# Fitting a nanobody to a GFA family protein

How can one binder satisfy oily and charged side chains lying close together? This site on a GFA family protein from Rhizobium rosettiformans mixes both across strands and loops, and covering the oily ones risks stranding a charge away from water.

Target sequence: MTKLSELQGVRRLRGGCMCGAVAYEITDRFLYAMNCHCSKCRRTTGSAFKPIAGVAVEDFAVTAGSEALFRHGDPEGIHDMHCRTCGSLIYSWIAENGSVKVHVPMGTLSDPPSMKPSMHIFVGSKASWYEILDDLPQFEEFPD

Starting nanobody: EVQLVESGGGLVQAGGSLRLSCVASGITIKKHSMAWYRQPPGNERDWVATIFFSVPDYADSVKGRFTVSRDNAKNTLYLQMNSLEPEDTATYYCWDLEYDIWGQGTLVTVSS

Every structure and binding effect here comes from computation, not experiment. Numbering runs sequentially along each chain, without an antibody scheme. Each round alters the incumbent, the best design so far. Swapped residues belong to the nanobody, and the residues they touch belong to the target.

## Round 1

In CDR2, F52 lies against Y32, M119 and F142, and S54 hydrogen-bonds to D144's backbone. In CDR3, L97 touches R29 and L31. True or false: swapping F to M at position 52, S to N at 54 and L to Q at 97 changes predicted binding very little.

False; it deteriorates. No reliable pose emerges. Losing the aromatic ring may matter, but no swap is tested alone.

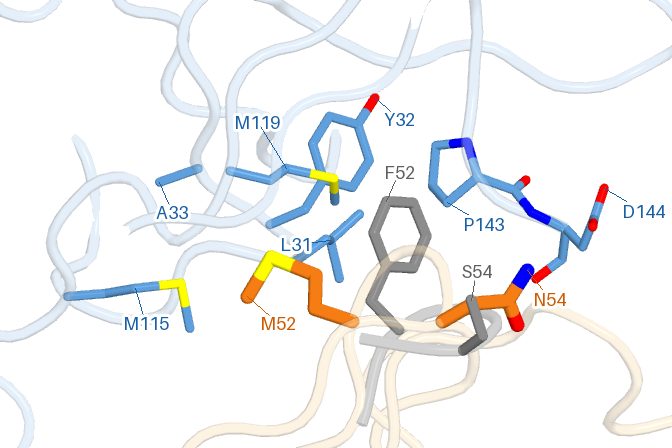
F to M at 52 and S to N at 54, overlaid on the earlier pose near target Y32, M119 and D144, with old side chains gray, new ones orange and target residues blue. Only one of the repeated predictions is pictured each time, with dashes for its possible hydrogen bonds; the discussion ignores those that don't recur across predictions.

## Round 2

F52 meets Y32, M119 and F142, while CDR3's W95 and D100 both contact R29, D100 through a salt bridge. How would you characterise binding after F to W at position 52, W to D at 95 and D to S at 100?

Predicted binding improves, making this the incumbent. The pose shifts: W52 covers Y32, M34, M119 and P143, D95 takes over the R29 salt bridge, and S100 hydrogen-bonds to E58. A broader ring and a relocated charge may both help.

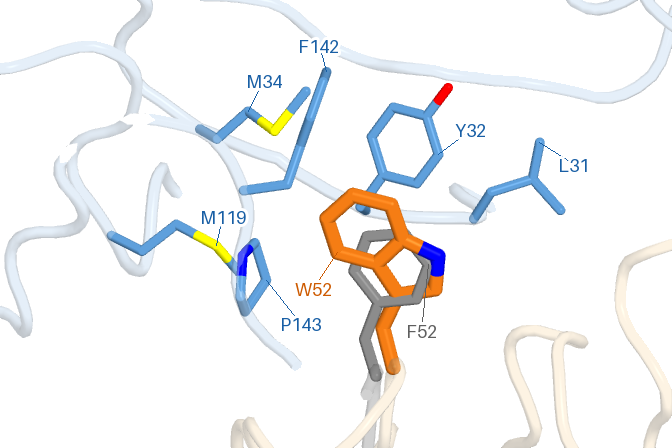
F to W at 52, with target Y32, M34, M119, F142 and P143.

## Round 3

CDR2's T50 rests on M115, and V55 on M119, F139 and P143; D95 pairs with R29. Are T to V at position 50, V to P at 55 and D to N at 95 together beneficial, detrimental or neutral?

Strongly detrimental in the prediction, with no dependable pose. Asparagine cannot form the salt bridge, and proline may distort the loop.

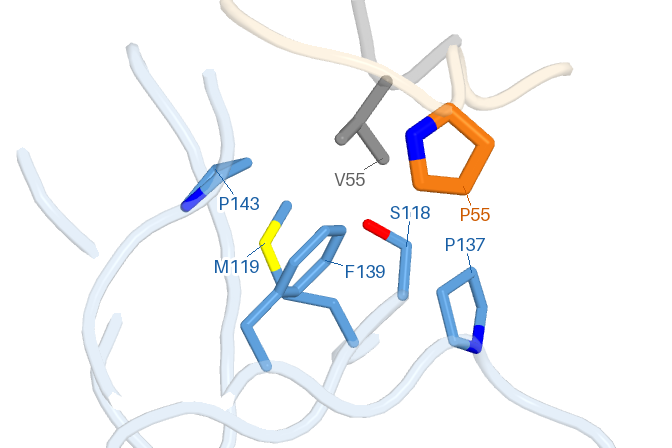
V to P at 55, overlaid on the earlier pose near target M119, F139 and P143.

## Round 4

CDR2's F53 touches P143 and D144, S54 bonds to D144's backbone, and D95 pairs with R29. True or false: F to M at position 53, S to T at 54 and D to R at 95 barely change modelled binding.

False; it deteriorates sharply, and the binder's placement is uncertain. R95 plausibly repels the target's R29.

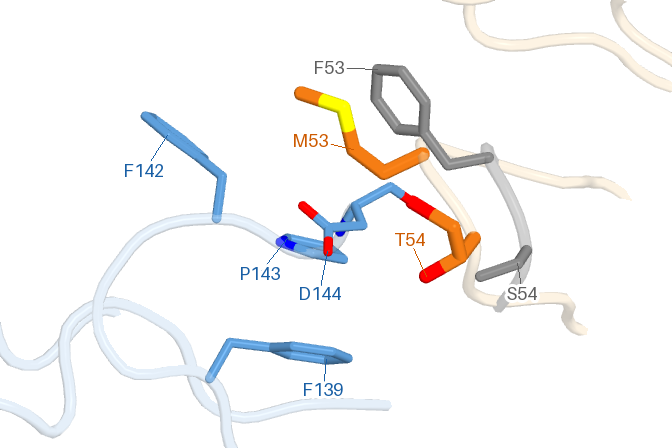
F to M at 53 and S to T at 54, with target F142, P143 and D144.

## Round 5

In CDR3, D95 pairs with R29, L97 leans on R29 and L31, and Y99 makes a backbone hydrogen bond with R29. Characterise binding after D to E at position 95, L to W at 97 and Y to D at 99.

Predicted binding is severely impaired, without a trustworthy pose. Glutamate keeps the charge, but its reach or tryptophan's bulk may fit poorly.

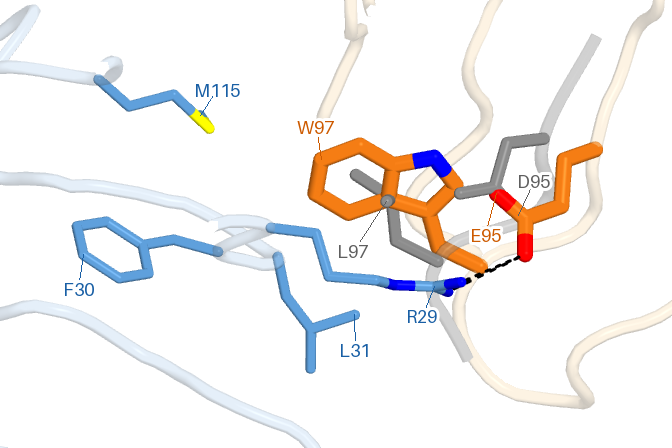
L to W at 97 and D to E at 95, with target R29, F30 and L31.

## Round 6

CDR1's S33 hydrogen-bonds to L31's backbone, CDR3's D96 has a backbone bond with R29, and L97 contacts both. Which label fits S to R at position 33, D to F at 96 and L to A at 97: beneficial, detrimental or neutral?

Detrimental, by a large computed margin. No convincing pose remains, perhaps because arginine crowds a space that suits serine.

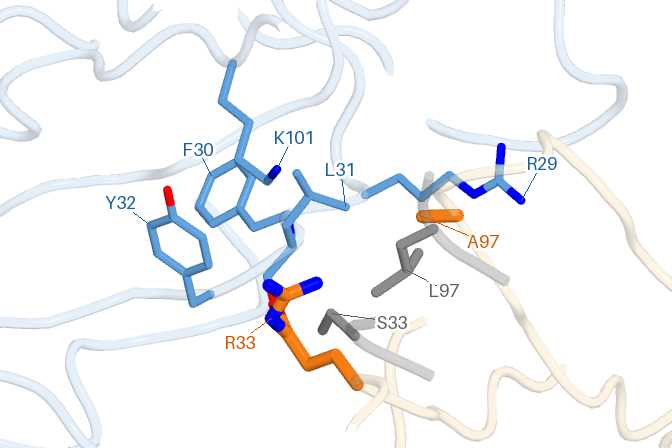
S to R at 33 and L to A at 97, with target R29, L31 and Y32.

## Round 7

CDR2's D57 sits against S118. True or false: D to S at position 57 leaves predicted binding nearly unchanged.

False; it improves, and this becomes the incumbent. S57 hydrogen-bonds to S118 and touches M115. Elsewhere, the binder's S100 gains a bond to R29, while its R45 and Y99 lose backbone bonds. A small, neutral hydroxyl probably suits this partly oily spot better than a carboxylate.

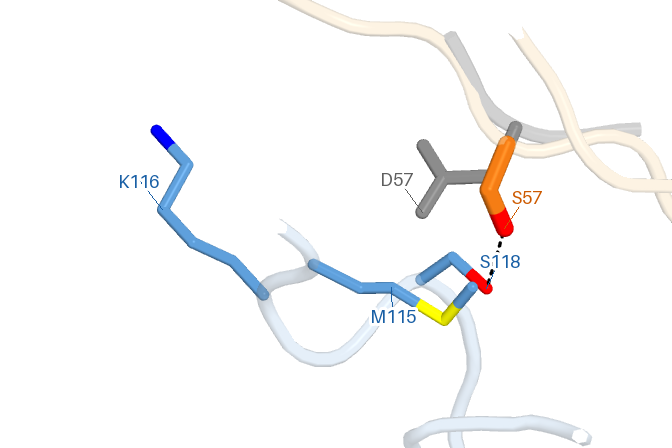
D to S at 57, with target M115, K116 and S118.

## Round 8

L97 contacts R29 and L31, Y99 grazes E58, and S100 hydrogen-bonds to R29 and E58. Characterise binding after L to E at position 97, Y to R at 99 and S to H at 100.

Modelled binding is greatly impaired. Yet E97 forms a salt bridge with R29, and H100 bonds to R29, E58 and D59; R99 finds no steady partner. These contacts leave the decline unexplained, though burying polar groups can be costly.

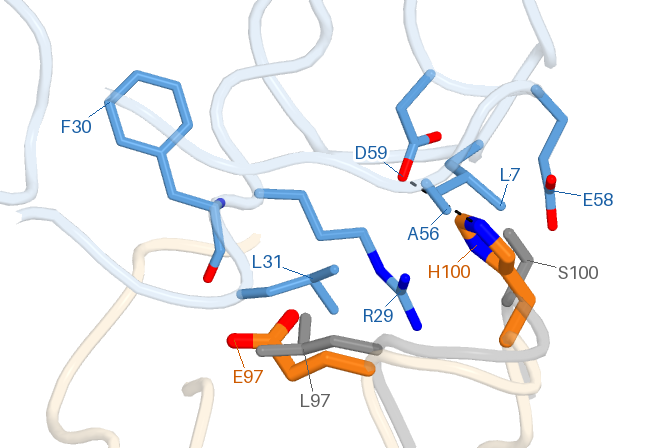
S to H at 100 and L to E at 97, with target R29, L31, E58 and D59.

## Round 9

T50 rests on M115, D96 brushes R29, and CDR3's I101 has no lasting contact. Are T to G at position 50, D to E at 96 and I to L at 101 beneficial, detrimental or neutral?

Heavily detrimental, the model predicts. E96 and L101 engage no more than before, G50 loses M115, and the binder's S57 loses its bond to S118. Removing threonine's side chain may loosen this patch.

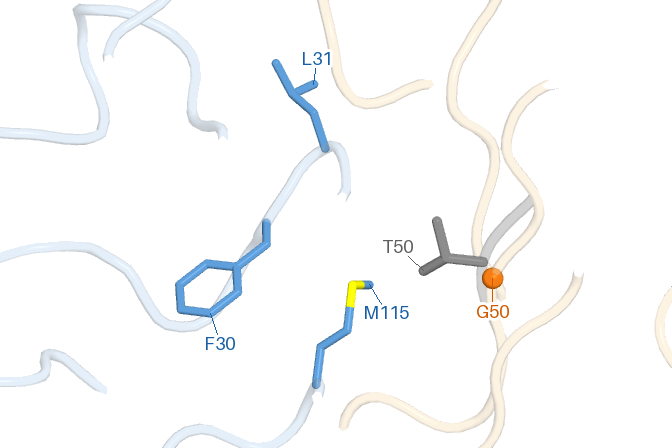
T to G at 50, with target F30, L31 and M115.

## Round 10

D95, L97 and S100 all contact R29; L97 also reaches L31, and S100 reaches E58. True or false: D to W at position 95, L to Y at 97 and S to D at 100 hardly affect predicted binding.

False; it falls steeply, with no credible pose. The starting residues at 95 and 100 may no longer suit the shifted interface, or tyrosine may be too bulky.

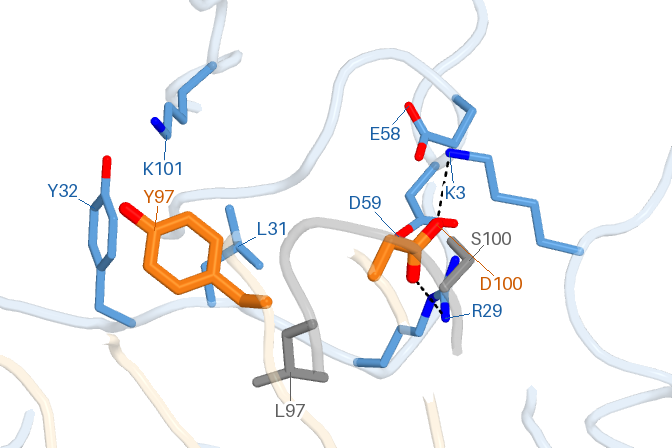
S to D at 100 and L to Y at 97, with target R29, L31 and E58.

## Round 11

D96 only skims R29. Characterise binding after D to V at position 96.

Predicted binding is essentially unchanged, so the incumbent stays. V96 is equally peripheral, suggesting this side chain contributes little. The binder's E98 loses its salt bridge to the target's K101 without evident cost.

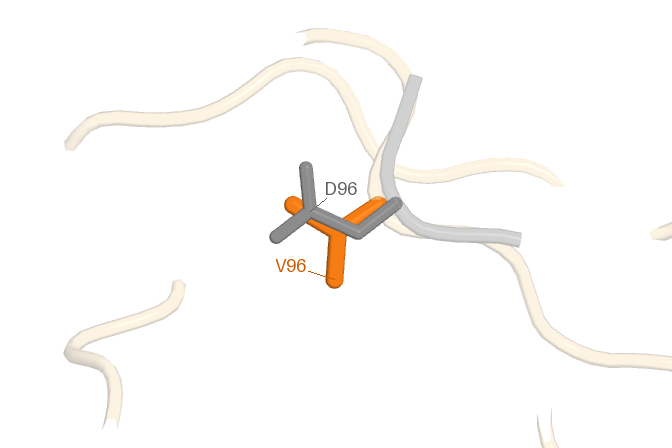
D to V at 96, with no target residue near enough to draw.

## Round 12

V55 nestles against M119, F139 and P143, D95 pairs with R29, and I101 lacks a steady partner. Are V to S at position 55, D to Q at 95 and I to K at 101 beneficial, detrimental or neutral?

Very detrimental in the model, which cannot settle on a pose. Giving up both an oily contact and a charge pair is a likely cause.

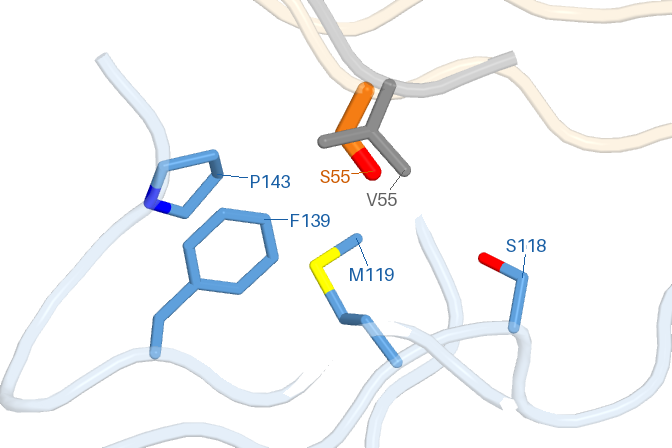
V to S at 55, with target M119, F139 and P143.

## Round 13

T50 touches M115, S54 bonds to D144's backbone, and S100 bonds to R29 and E58. True or false: T to Y at position 50, S to L at 54 and S to Y at 100 change computed binding very little.

False; it deteriorates greatly, leaving no reliable pose. All three side chains grow, so crowding is possible.

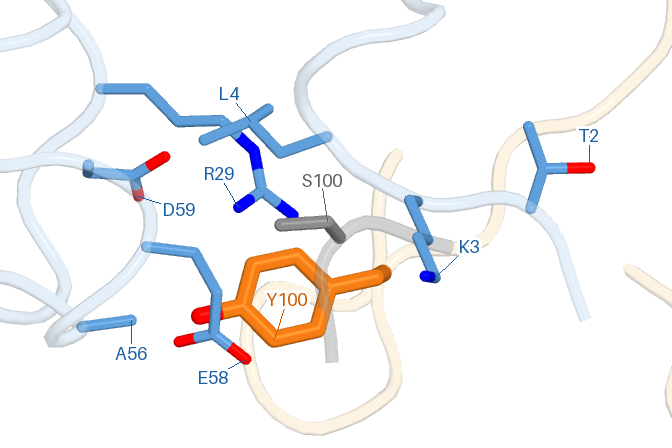
S to Y at 100, with target R29, E58 and D59.

## Round 14

W52 covers Y32, M34, M119 and P143, V55 meets M119, F139 and P143, and Y99 grazes E58. Characterise binding after W to Q at position 52, V to K at 55 and Y to K at 99.

Predicted binding is badly impaired, and the pose is unresolved. Glutamine and lysine are probably poor covers for the hydrophobic patch.

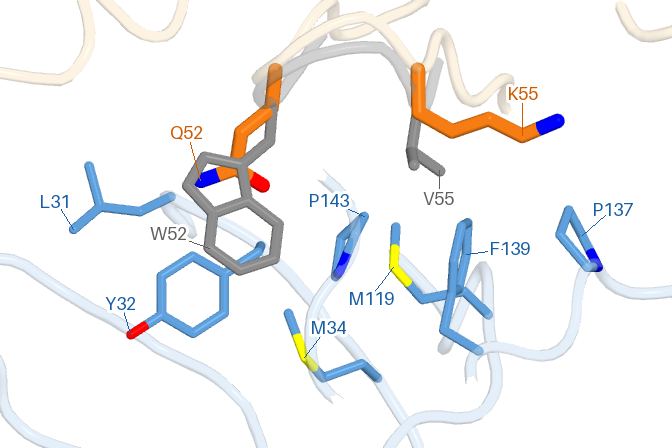
W to Q at 52 and V to K at 55, with target Y32, M34, M119 and F139.

## Round 15

F53 rests on D144, S54 bonds to its backbone, and L97 contacts R29 and L31. Are F to K at position 53, S to K at 54 and L to Q at 97 beneficial, detrimental or neutral?

Beneficial in the prediction, giving a new incumbent. K53 lies along P143 and D144, K54 bonds backbone to backbone with D144, and Q97 hydrogen-bonds to F30's backbone. The lysines may complement the target's acidic tail, although no salt bridge appears. Q97 also features in round 1's loss, so its accompanying changes seem to matter.

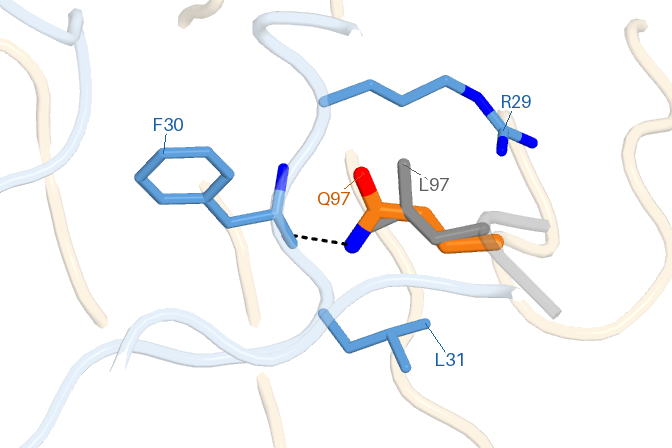
L to Q at 97, with target R29, F30 and L31.

## What this target wants

The best design combines the swaps from rounds 2, 7 and 15, and is predicted to bind far better than the start.

Final nanobody: EVQLVESGGGLVQAGGSLRLSCVASGITIKKHSMAWYRQPPGNERDWVATIWKKVPSYADSVKGRFTVSRDNAKNTLYLQMNSLEPEDTATYYCDDQEYSIWGQGTLVTVSS

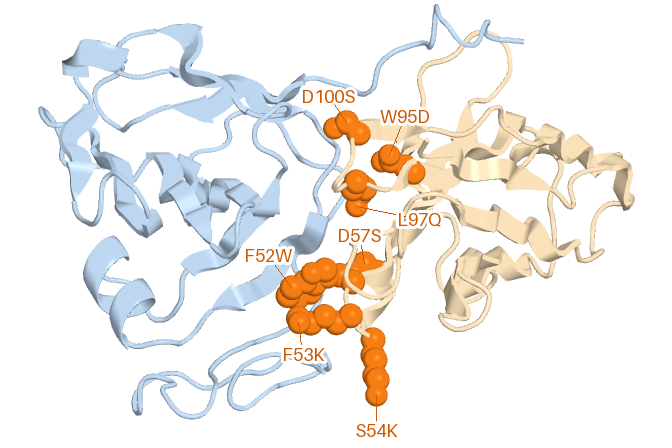
The final complex, target pale blue and binder pale orange, with side chains changed from the start as orange spheres.

The predictions favor a large aromatic at binder position 52 and a compact hydrophobic residue at 55, covering the target's Y32, M34, M119, F139 and P143. They favor aspartate at 95 opposite R29, and small hydroxyl residues at 33, 50, 57 and 100, facing L31, M115, S118 and E58 respectively. Lysines at 53 and 54 suit D144 when accompanied by glutamine at 97. The binder's framework adds contacts, including W47 on M115 and W102 on L7 and V10.

The predictions discourage polar replacements at 52 and 55, abandoning aspartate at 95, and bulk at the small hydroxyl positions. Most of this evidence comes from grouped swaps; only the gain from serine at 57 and the tolerance of valine at 96 are isolated.